# Side chains at the interface of a minibinder and CsoR

The target is the bacterial copper-sensing transcriptional repressor CsoR.

Target sequence: MHITYKNNLLHRMKIARGHFDKVIRMVEADEYCLDVTQQTYAIQNALKKIDEVILEHHLKTCVKEAIISDKQVDEKVKEILEVFKRK

Starting binder sequence: GGFRRLDRYERAFLRRAPSPEARRQIRAFFDDYRDIIRASGDEELIELFDDEDAAEEGAADLLADLLEWFGAYRRLLAPYFSEDTIERILRA

Modelled complex:
């Protein structure tokens, strides 16, 4: 089975959704609060990985476009910097 | 179907578990993963975890990342296993 960028991203998103559904059930069942926060922490890490997958793909696209067209190098650099400024 | 690929990973970690506590944590972790994968509703992903042709090159990387995402690597596996051992099991 070949995994495309889009399929990989969607798989990760659907897993994160399923994980959040599990946490909702844990809260409904009055499970211990630190067990709940451990799970929400894992979801945060899953979302960070989703961001990394998106950013990696964007950077690879920007590098490819810069190689093809020197004219837009400065614009592509600005795009990359803007992504990092979200921190 | 089942989760034959996850079952194989679980068995590999259980064979190397250094204590009854480690075994319990490994079992709980993989049970949680099975529940989470079922809840995802992603039929293609479910089939990937039950795939007899487990040699798909991208699948091992996704599974390793998923285990890291759910914190198992840092809380459960890292005290008991080196990163090289974990990588070898997940990519086998």
């Amino acid at each position: 089975m070949h995994i495309t960028y889009k399929n990989n991203l969607l798989h990760r998103m659907k897993i994160a959704r399923g994980h959040f559904d599990k946490v909702i059930r844990m809260v409904e069942a009055d499970e211990y609060c630190l067990d709940v926060t451990q799970q929400t922490y894992a979801i945060q890490n899953a979302l960070k990985k989703i961001d990394e997958v998106i950013l990696e793909h964007h950077l690879k696209t920007c590098v490819k476009e810069a190689i093809i067209s020197d004219k837009q190098v400065d614009e592509k650099v600005k795009e990359i910097l803007e992504v990092f400024k979200r921190k | 179907g089942g989760f034959r690929r996850l079952d194989r990973y679980e068995r590999a970690f259980l064979r190397r578990a250094p204590s009854p506590e480690a075994r319990r944590q490994i079992r709980a972790f993989f049970d949680d993963y099975r529940d989470i994968i079922r809840a995802s509703g992603d039929e293609e992903l479910i089939e990937l975890f039950d795939d007899e042709d487990a040699a798909e090159e991208g699948a091992a990387d996704l599974l390793a990342d998923l285990l890291e995402w759910f914190g198992a690597y840092r809380r459960l596996l890292a005290p008991y296993f080196s990163e090289d051992t974990i990588e070898r099991i997940l990519r086998a």

All structures and outcomes described here are computed predictions, plausible but not verified by measurement.

## The target's N-terminus and the helix that follows

The starting binder is our baseline. Replacements E56D in its helix 4 and R75A in a loop are predicted to have a roughly neutral influence on binding. E56 rests against target M1 and hydrogen-bonds to its backbone. The shorter aspartate still reaches M1 and bonds to the backbone of target H2 instead, so either acid seems to serve. R75 only grazes target Q38 and Y41, leaving little for alanine to lose. Neither replacement is kept.

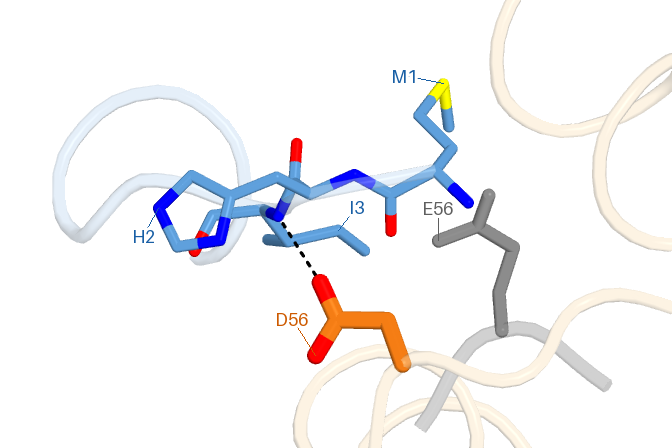
E56D beside target M1, H2 and I3, with the old side chain in gray, the new one in orange and target residues in blue. Throughout, dashed lines are the polar contacts of just the one model drawn; the description keeps to bonds found in a majority of the models.

D42H, in the loop after helix 2, with D65T in helix 4, is expected to render the binder far less potent than the baseline. D42 hydrogen-bonds to target H11 and lies against K14, while binder D65 forms salt bridges with target R12 and K49. The variant cannot be placed reliably on the target. Removing two carboxylates that face a basic surface is a likely cause, though their shares cannot be separated.

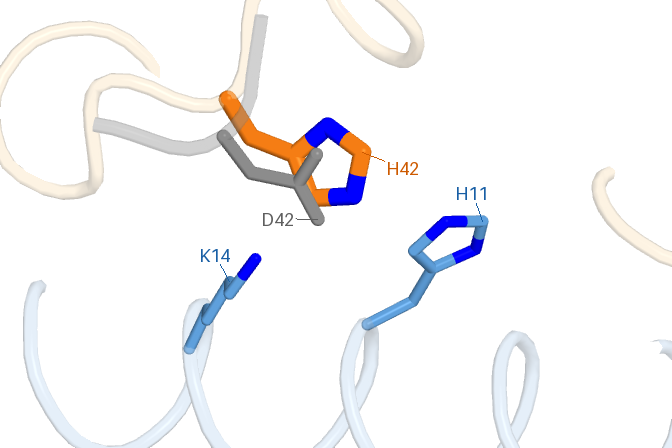
D42H with target H11 and K14.

One would expect the design with I37Y in helix 2 and L48K in helix 3 to bind far more weakly than the baseline. I37 makes a hydrophobic contact with target I15, and L48 just brushes target I3. No dependable complex emerges. Tyrosine may be too bulky beside I15, or lysine may disturb the binder's own packing.

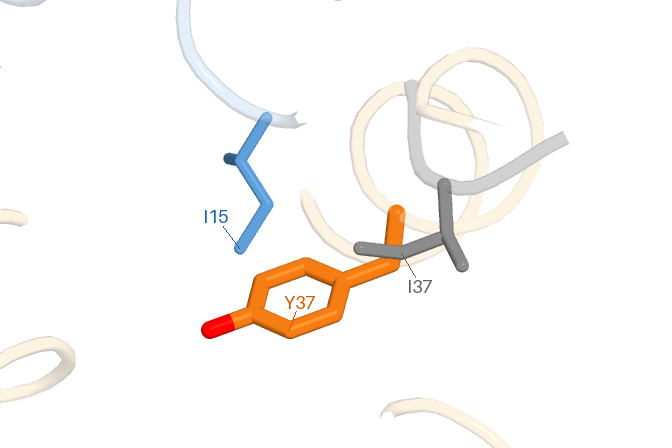
I37Y with target I15.

Once E44L in helix 3 and L66V in helix 4 are introduced, the modelled interaction weakens. In the baseline, E44 lies against target M1 and H11, and L66 against target I15. The new contacts are uncertain, but leucine offers no polar group to H11, and valine is both shorter than the residue it replaces and less comfortable in a helix.

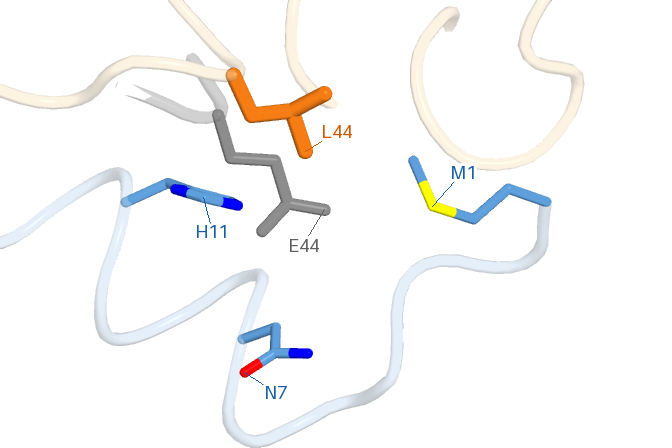
E44L with target M1, N7 and H11.

## Around target I15, H19 and K22

Together, D32A in helix 2, D42L in the loop and L66F in helix 4 are predicted to disfavor binding. Alanine cannot make D32's salt bridge with target K22, leucine cannot make D42's hydrogen bond to target H11, and phenylalanine puts a rigid ring where L66 meets target I15. With no settled binding geometry to inspect, lost polar pairing and crowding both remain possible explanations.

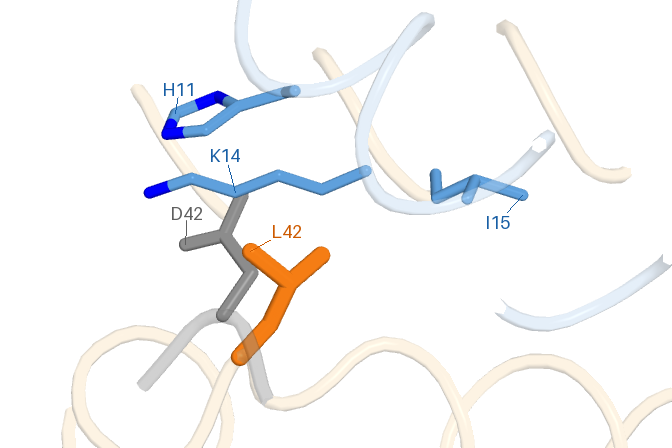
D42L with target H11, K14 and I15.

I36N in helix 2 with F70V in helix 4 is expected to make the binder less potent than the baseline. The original residues both touch target H19, with I36 also reaching target K22 and F70 reaching target I15. The variant's position is unresolved. Making one side chain polar and the other small probably thins the nonpolar cover over this stretch of helix.

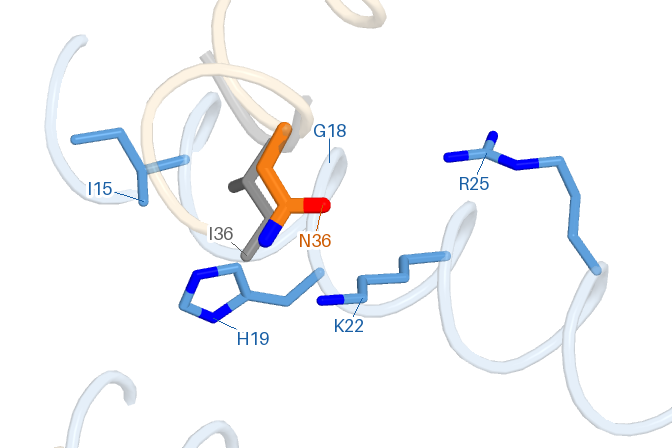
I36N with target I15, G18, H19, K22 and R25.

The design combining I36K in helix 2 with E56Y and W69E in helix 4 would be expected to bind far more weakly, and it finds no convincing fit. Lysine brings a positive charge to where I36 meets target H19 and K22. Tyrosine replaces the acid bonded to the backbone of target M1, and glutamate removes the broad ring lying against target K49. An acid might seem a natural partner for that lysine, but any such attraction is not enough in this combination.

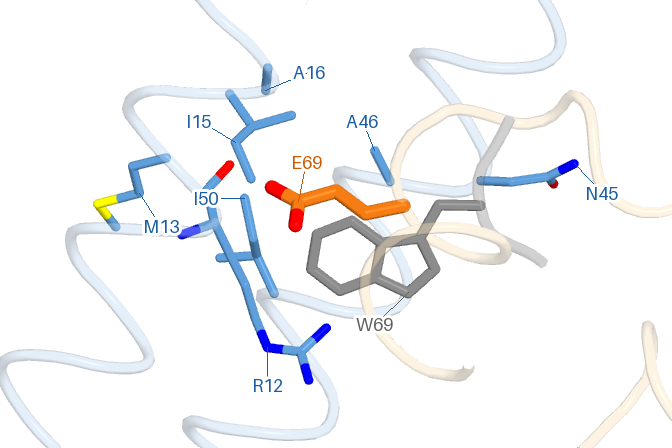
W69E, superimposed on the baseline's pose, with target residues including R12, I15, N45 and A46.

With L66E in helix 4 and the loop replacements R74P and R75A, the predicted interaction strengthens greatly. Where L66 touches target I15, E66 lies against target H19 and hydrogen-bonds to it, a carboxylate being a good acceptor for an imidazole NH. R74 has no lasting contact, whereas P74 grazes target Q38. A75 gives up the arginine's light touch on target Q38 and Y41.

The binder also shifts. Its I36 leaves target K22 for I15 and G18, and its D42 gains a salt bridge with target K14, while its A39 and S40 lose their packing against target G18 and K14, respectively. The new bond to H19 is an attractive explanation, but proline may also help by stiffening the loop, and neither is tested alone. All three replacements are carried forward as the new baseline.

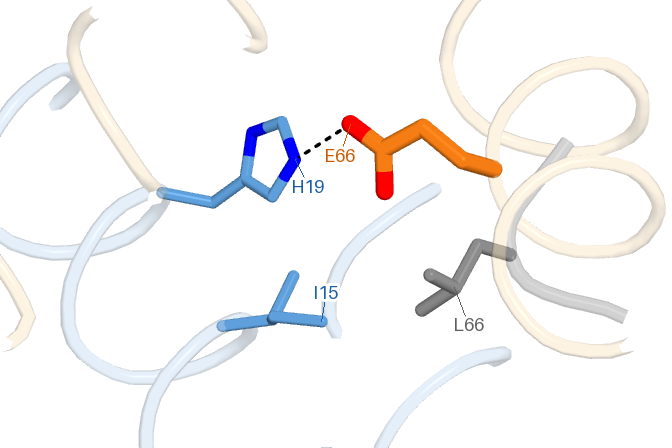
L66E with target I15 and H19.

## Between target H19 and the helix bearing Q38 to K49

I36R in helix 2, F70I in helix 4 and Y73K in the following loop are predicted to disfavor binding strongly. In the baseline, I36 covers target I15, G18 and H19, F70 spans from target H19 to A42 and I43, and Y73 leans on target Q38 and Q39. The variant has no well-defined placement. Glycine leaves a shallow hollow on a helix, which probably suits isoleucine better than a long, charged arginine, and losing both aromatic rings may add to the cost.

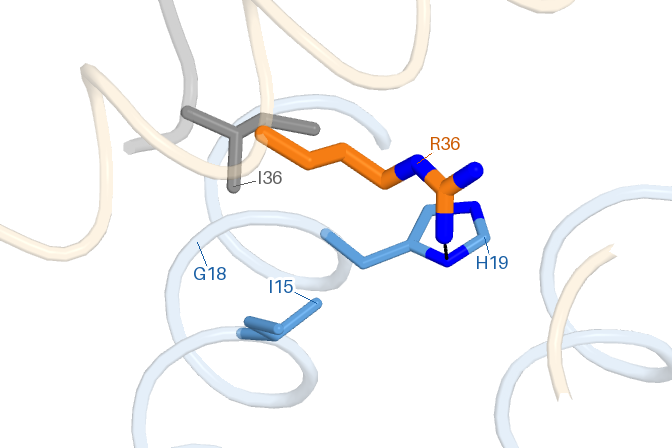
I36R with target I15, G18 and H19.

F70Y with Y73F, which in effect moves a hydroxyl from one ring to the other, is expected to leave the binder far less potent than the baseline. Y70 keeps target H19 and A42 and gains a hydrogen bond to Q39, but loses I43. F73 no longer holds a stable contact. Farther away, binder E66 loses its hydrogen bond to target H19, and D42 trades its salt bridge with target K14 for a hydrogen bond to H11. The added bonds apparently do not repay the disturbance across the interface.

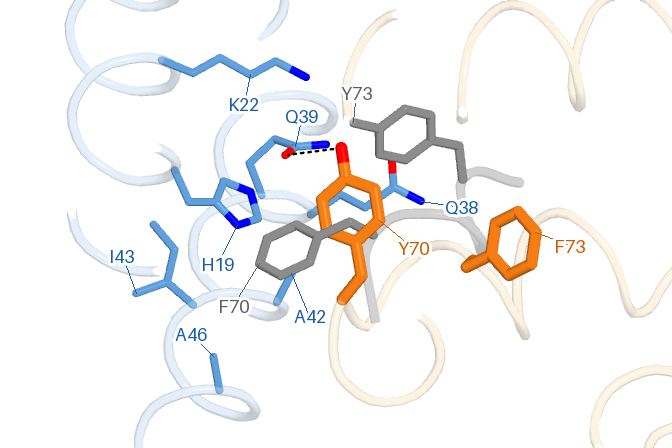
F70Y and Y73F with target residues including H19, Q38, Q39, A42 and I43.

## From target I3 to K14

One would expect E44Y in helix 3 with P74Y in the loop to give far weaker binding than the baseline. E44 hydrogen-bonds to target N7 and touches H11, whereas tyrosine gives up N7 and spreads over target M1, I3 and H11. Position 74 swaps a glancing contact with target Q38 for one with K22. Binder E66 also loses target H19 altogether, which suggests that changes at the edges can unsettle the middle of the interface.

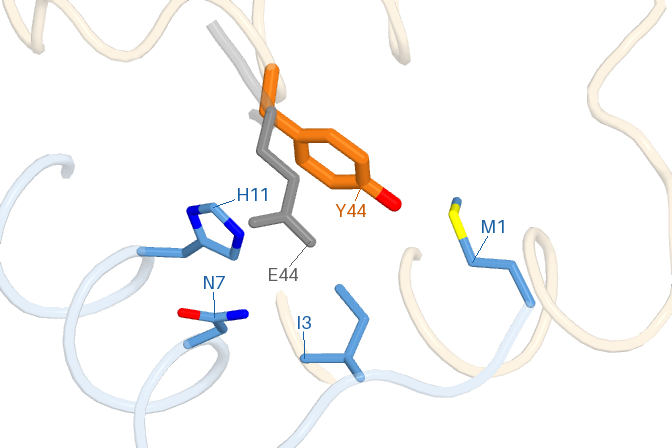
E44Y with target M1, I3, N7 and H11.

Once Y33L in helix 2 and G58E in helix 4 are in place, the computed interaction strengthens. Y33 only skims target I15, and leucine makes no persistent contact. G58 hardly reaches target I3, while glutamate lies against it. Binder E44 also gains contact with I3 and a hydrogen bond to target H11, although binder L48, L62 and Y73 lose target I3, I15 and Q39, respectively. The gain may come from rearranged packing around I3 or from a helix that is steadier without glycine, and Y33L may contribute too. This design becomes the baseline.

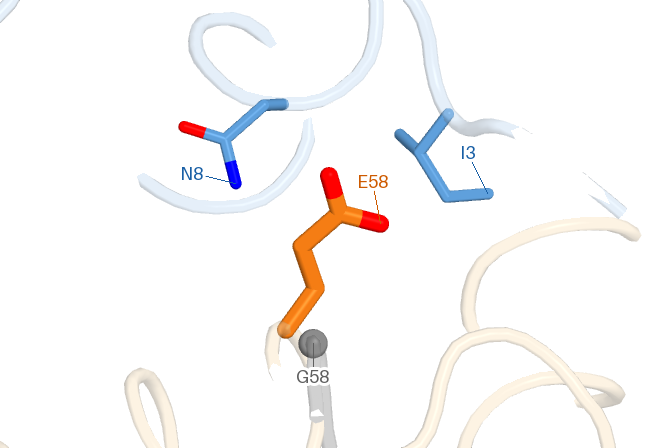
G58E with target I3 and N8.

D32Q in helix 2 and D42Y in the loop are predicted to weigh heavily against binding. The two aspartates form salt bridges with target K22 and K14, respectively, and neither new side chain is charged. No reliable arrangement is found for the variant, consistent with these charge pairs helping to align the binder along the target helix.

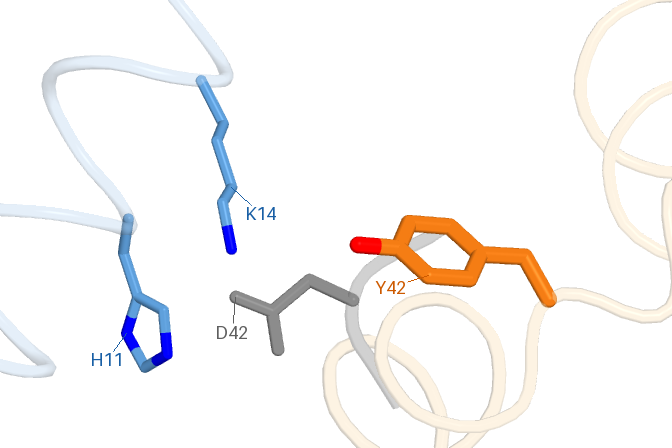
D42Y, superimposed on the baseline's pose, with target H11 and K14.

D42L in the loop with E58D in helix 4 is expected to render the binder far less potent than the baseline. Leucine cannot form the salt bridge with target K14, and aspartate has less reach toward target I3. The new contacts are unresolved. Suspicion falls on the loss of D42, since histidine, leucine and tyrosine there all accompany poorer predictions, though always alongside other replacements.

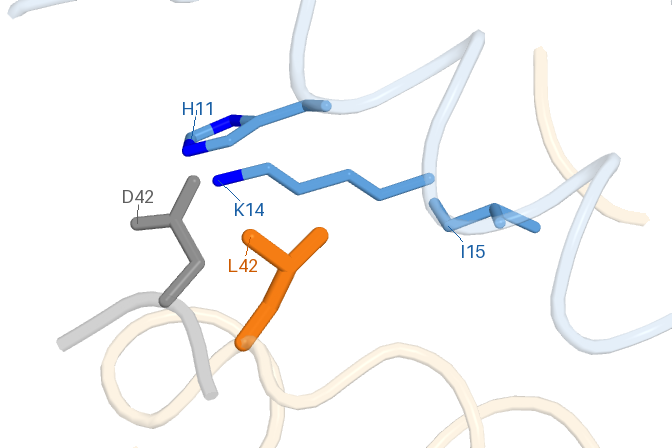
D42L with target H11, K14 and I15.

## Nonpolar contacts along the target's helices

The design with I36L in helix 2 and W69L in helix 4 would be expected to bind far more weakly than the baseline. I36 fits over target I15, G18 and H19, while W69 stretches across target A42, N45, A46 and K49. The variant settles into no clear binding mode. Hydrophobicity alone seems insufficient, as leucine branches differently from isoleucine and cannot cover the area of an indole.

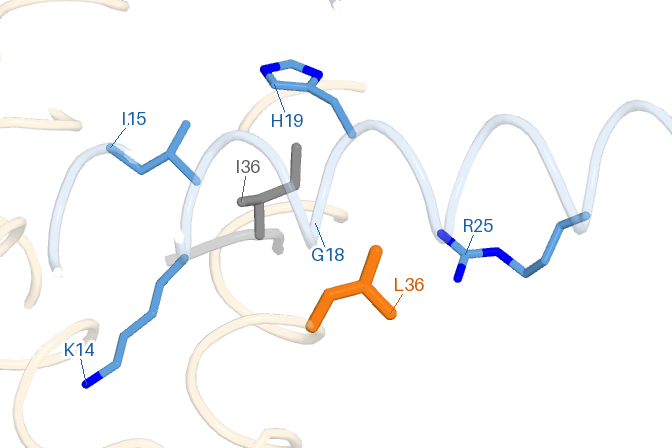
I36L, superimposed on the baseline's pose, with target residues including I15, G18 and H19.

When L45R in helix 3 and A55Q in the next loop are introduced, the modelled interaction weakens sharply. L45 sits against target H11 and I15, and A55 against target I3. The complex is too uncertain to show why, but arginine would bring positive charge toward a helix already bearing target R12 and K14, and glutamine may crowd I3.

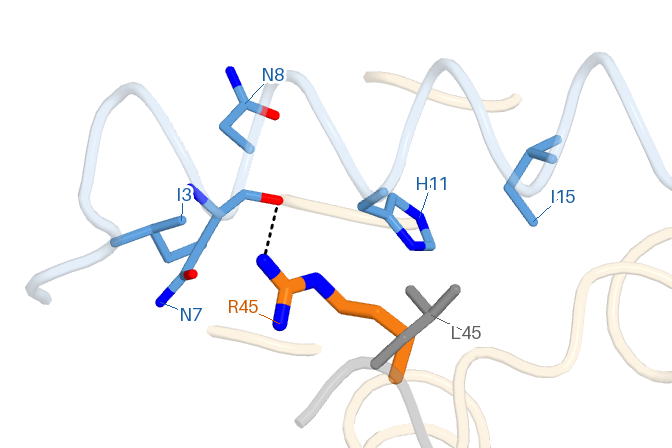
L45R with target I3, N7, N8, H11 and I15.

I36S in helix 2, with D61Y and F70L in helix 4, is predicted to disfavor binding strongly. D61 makes only marginal contact with target R12, whereas I36 and F70 both engage target H19 and its surroundings. No trustworthy placement results. Serine probably leaves target I15 and G18 poorly covered, and leucine may fail to span from target H19 to A42 and I43, though an effect of the tyrosine cannot be excluded.

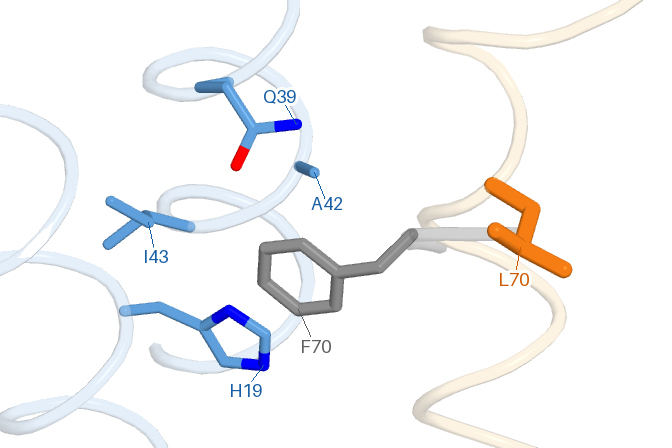
F70L, superimposed on the baseline's pose, with target H19, Q39, A42 and I43.

## What CsoR wants from a binder

The best design overall carries Y33L, G58E, L66E, R74P and R75A. It is predicted to bind far better than the starting binder, with a confidently modelled interface.

Final binder sequence: GGFRRLDRYERAFLRRAPSPEARRQIRAFFDDLRDIIRASGDEELIELFDDEDAAEEEAADLLADELEWFGAYPALLAPYFSEDTIERILRA

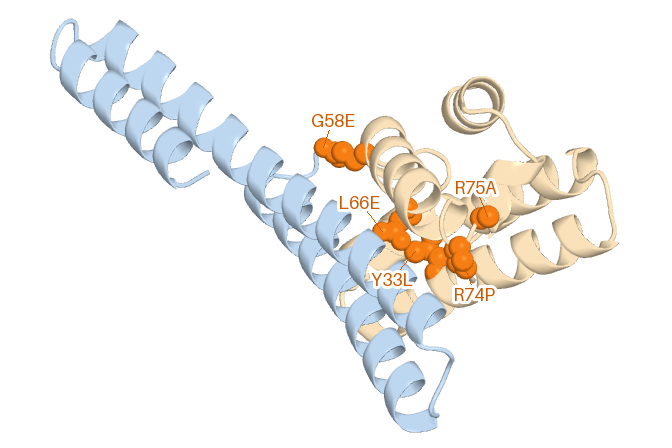
The whole final complex, with the target in pale blue, the binder in pale orange and side chains that differ from the start as orange spheres.

The predictions favor a closely fitted nonpolar center. On the binder, that means isoleucine at 36 over target I15, G18 and H19, leucine at 45 against target H11 and I15, tryptophan at 69 along target A42 to K49, and phenylalanine at 70 joining target H19 to A42 and I43. At the edges, binder A55 and E58 meet target I3, while binder Y73 and P74 meet target Y41 and Q38.

Around that center, they favor acids with specific partners. Binder D32, D42 and D65 pair with target K22, K14 and R12, respectively. Binder E44 hydrogen-bonds to target N7 and H11, and binder E66 to target H19.

Because the replacements come in groups, advice on any one position is an inference. With that caution, the predictions argue against removing the salt-bridging aspartates, placing positive charge at binder positions 36 or 45, and shrinking the rings at 69 or 70. Even conservative replacements such as I36L and F70Y appear only in designs predicted to bind much more weakly.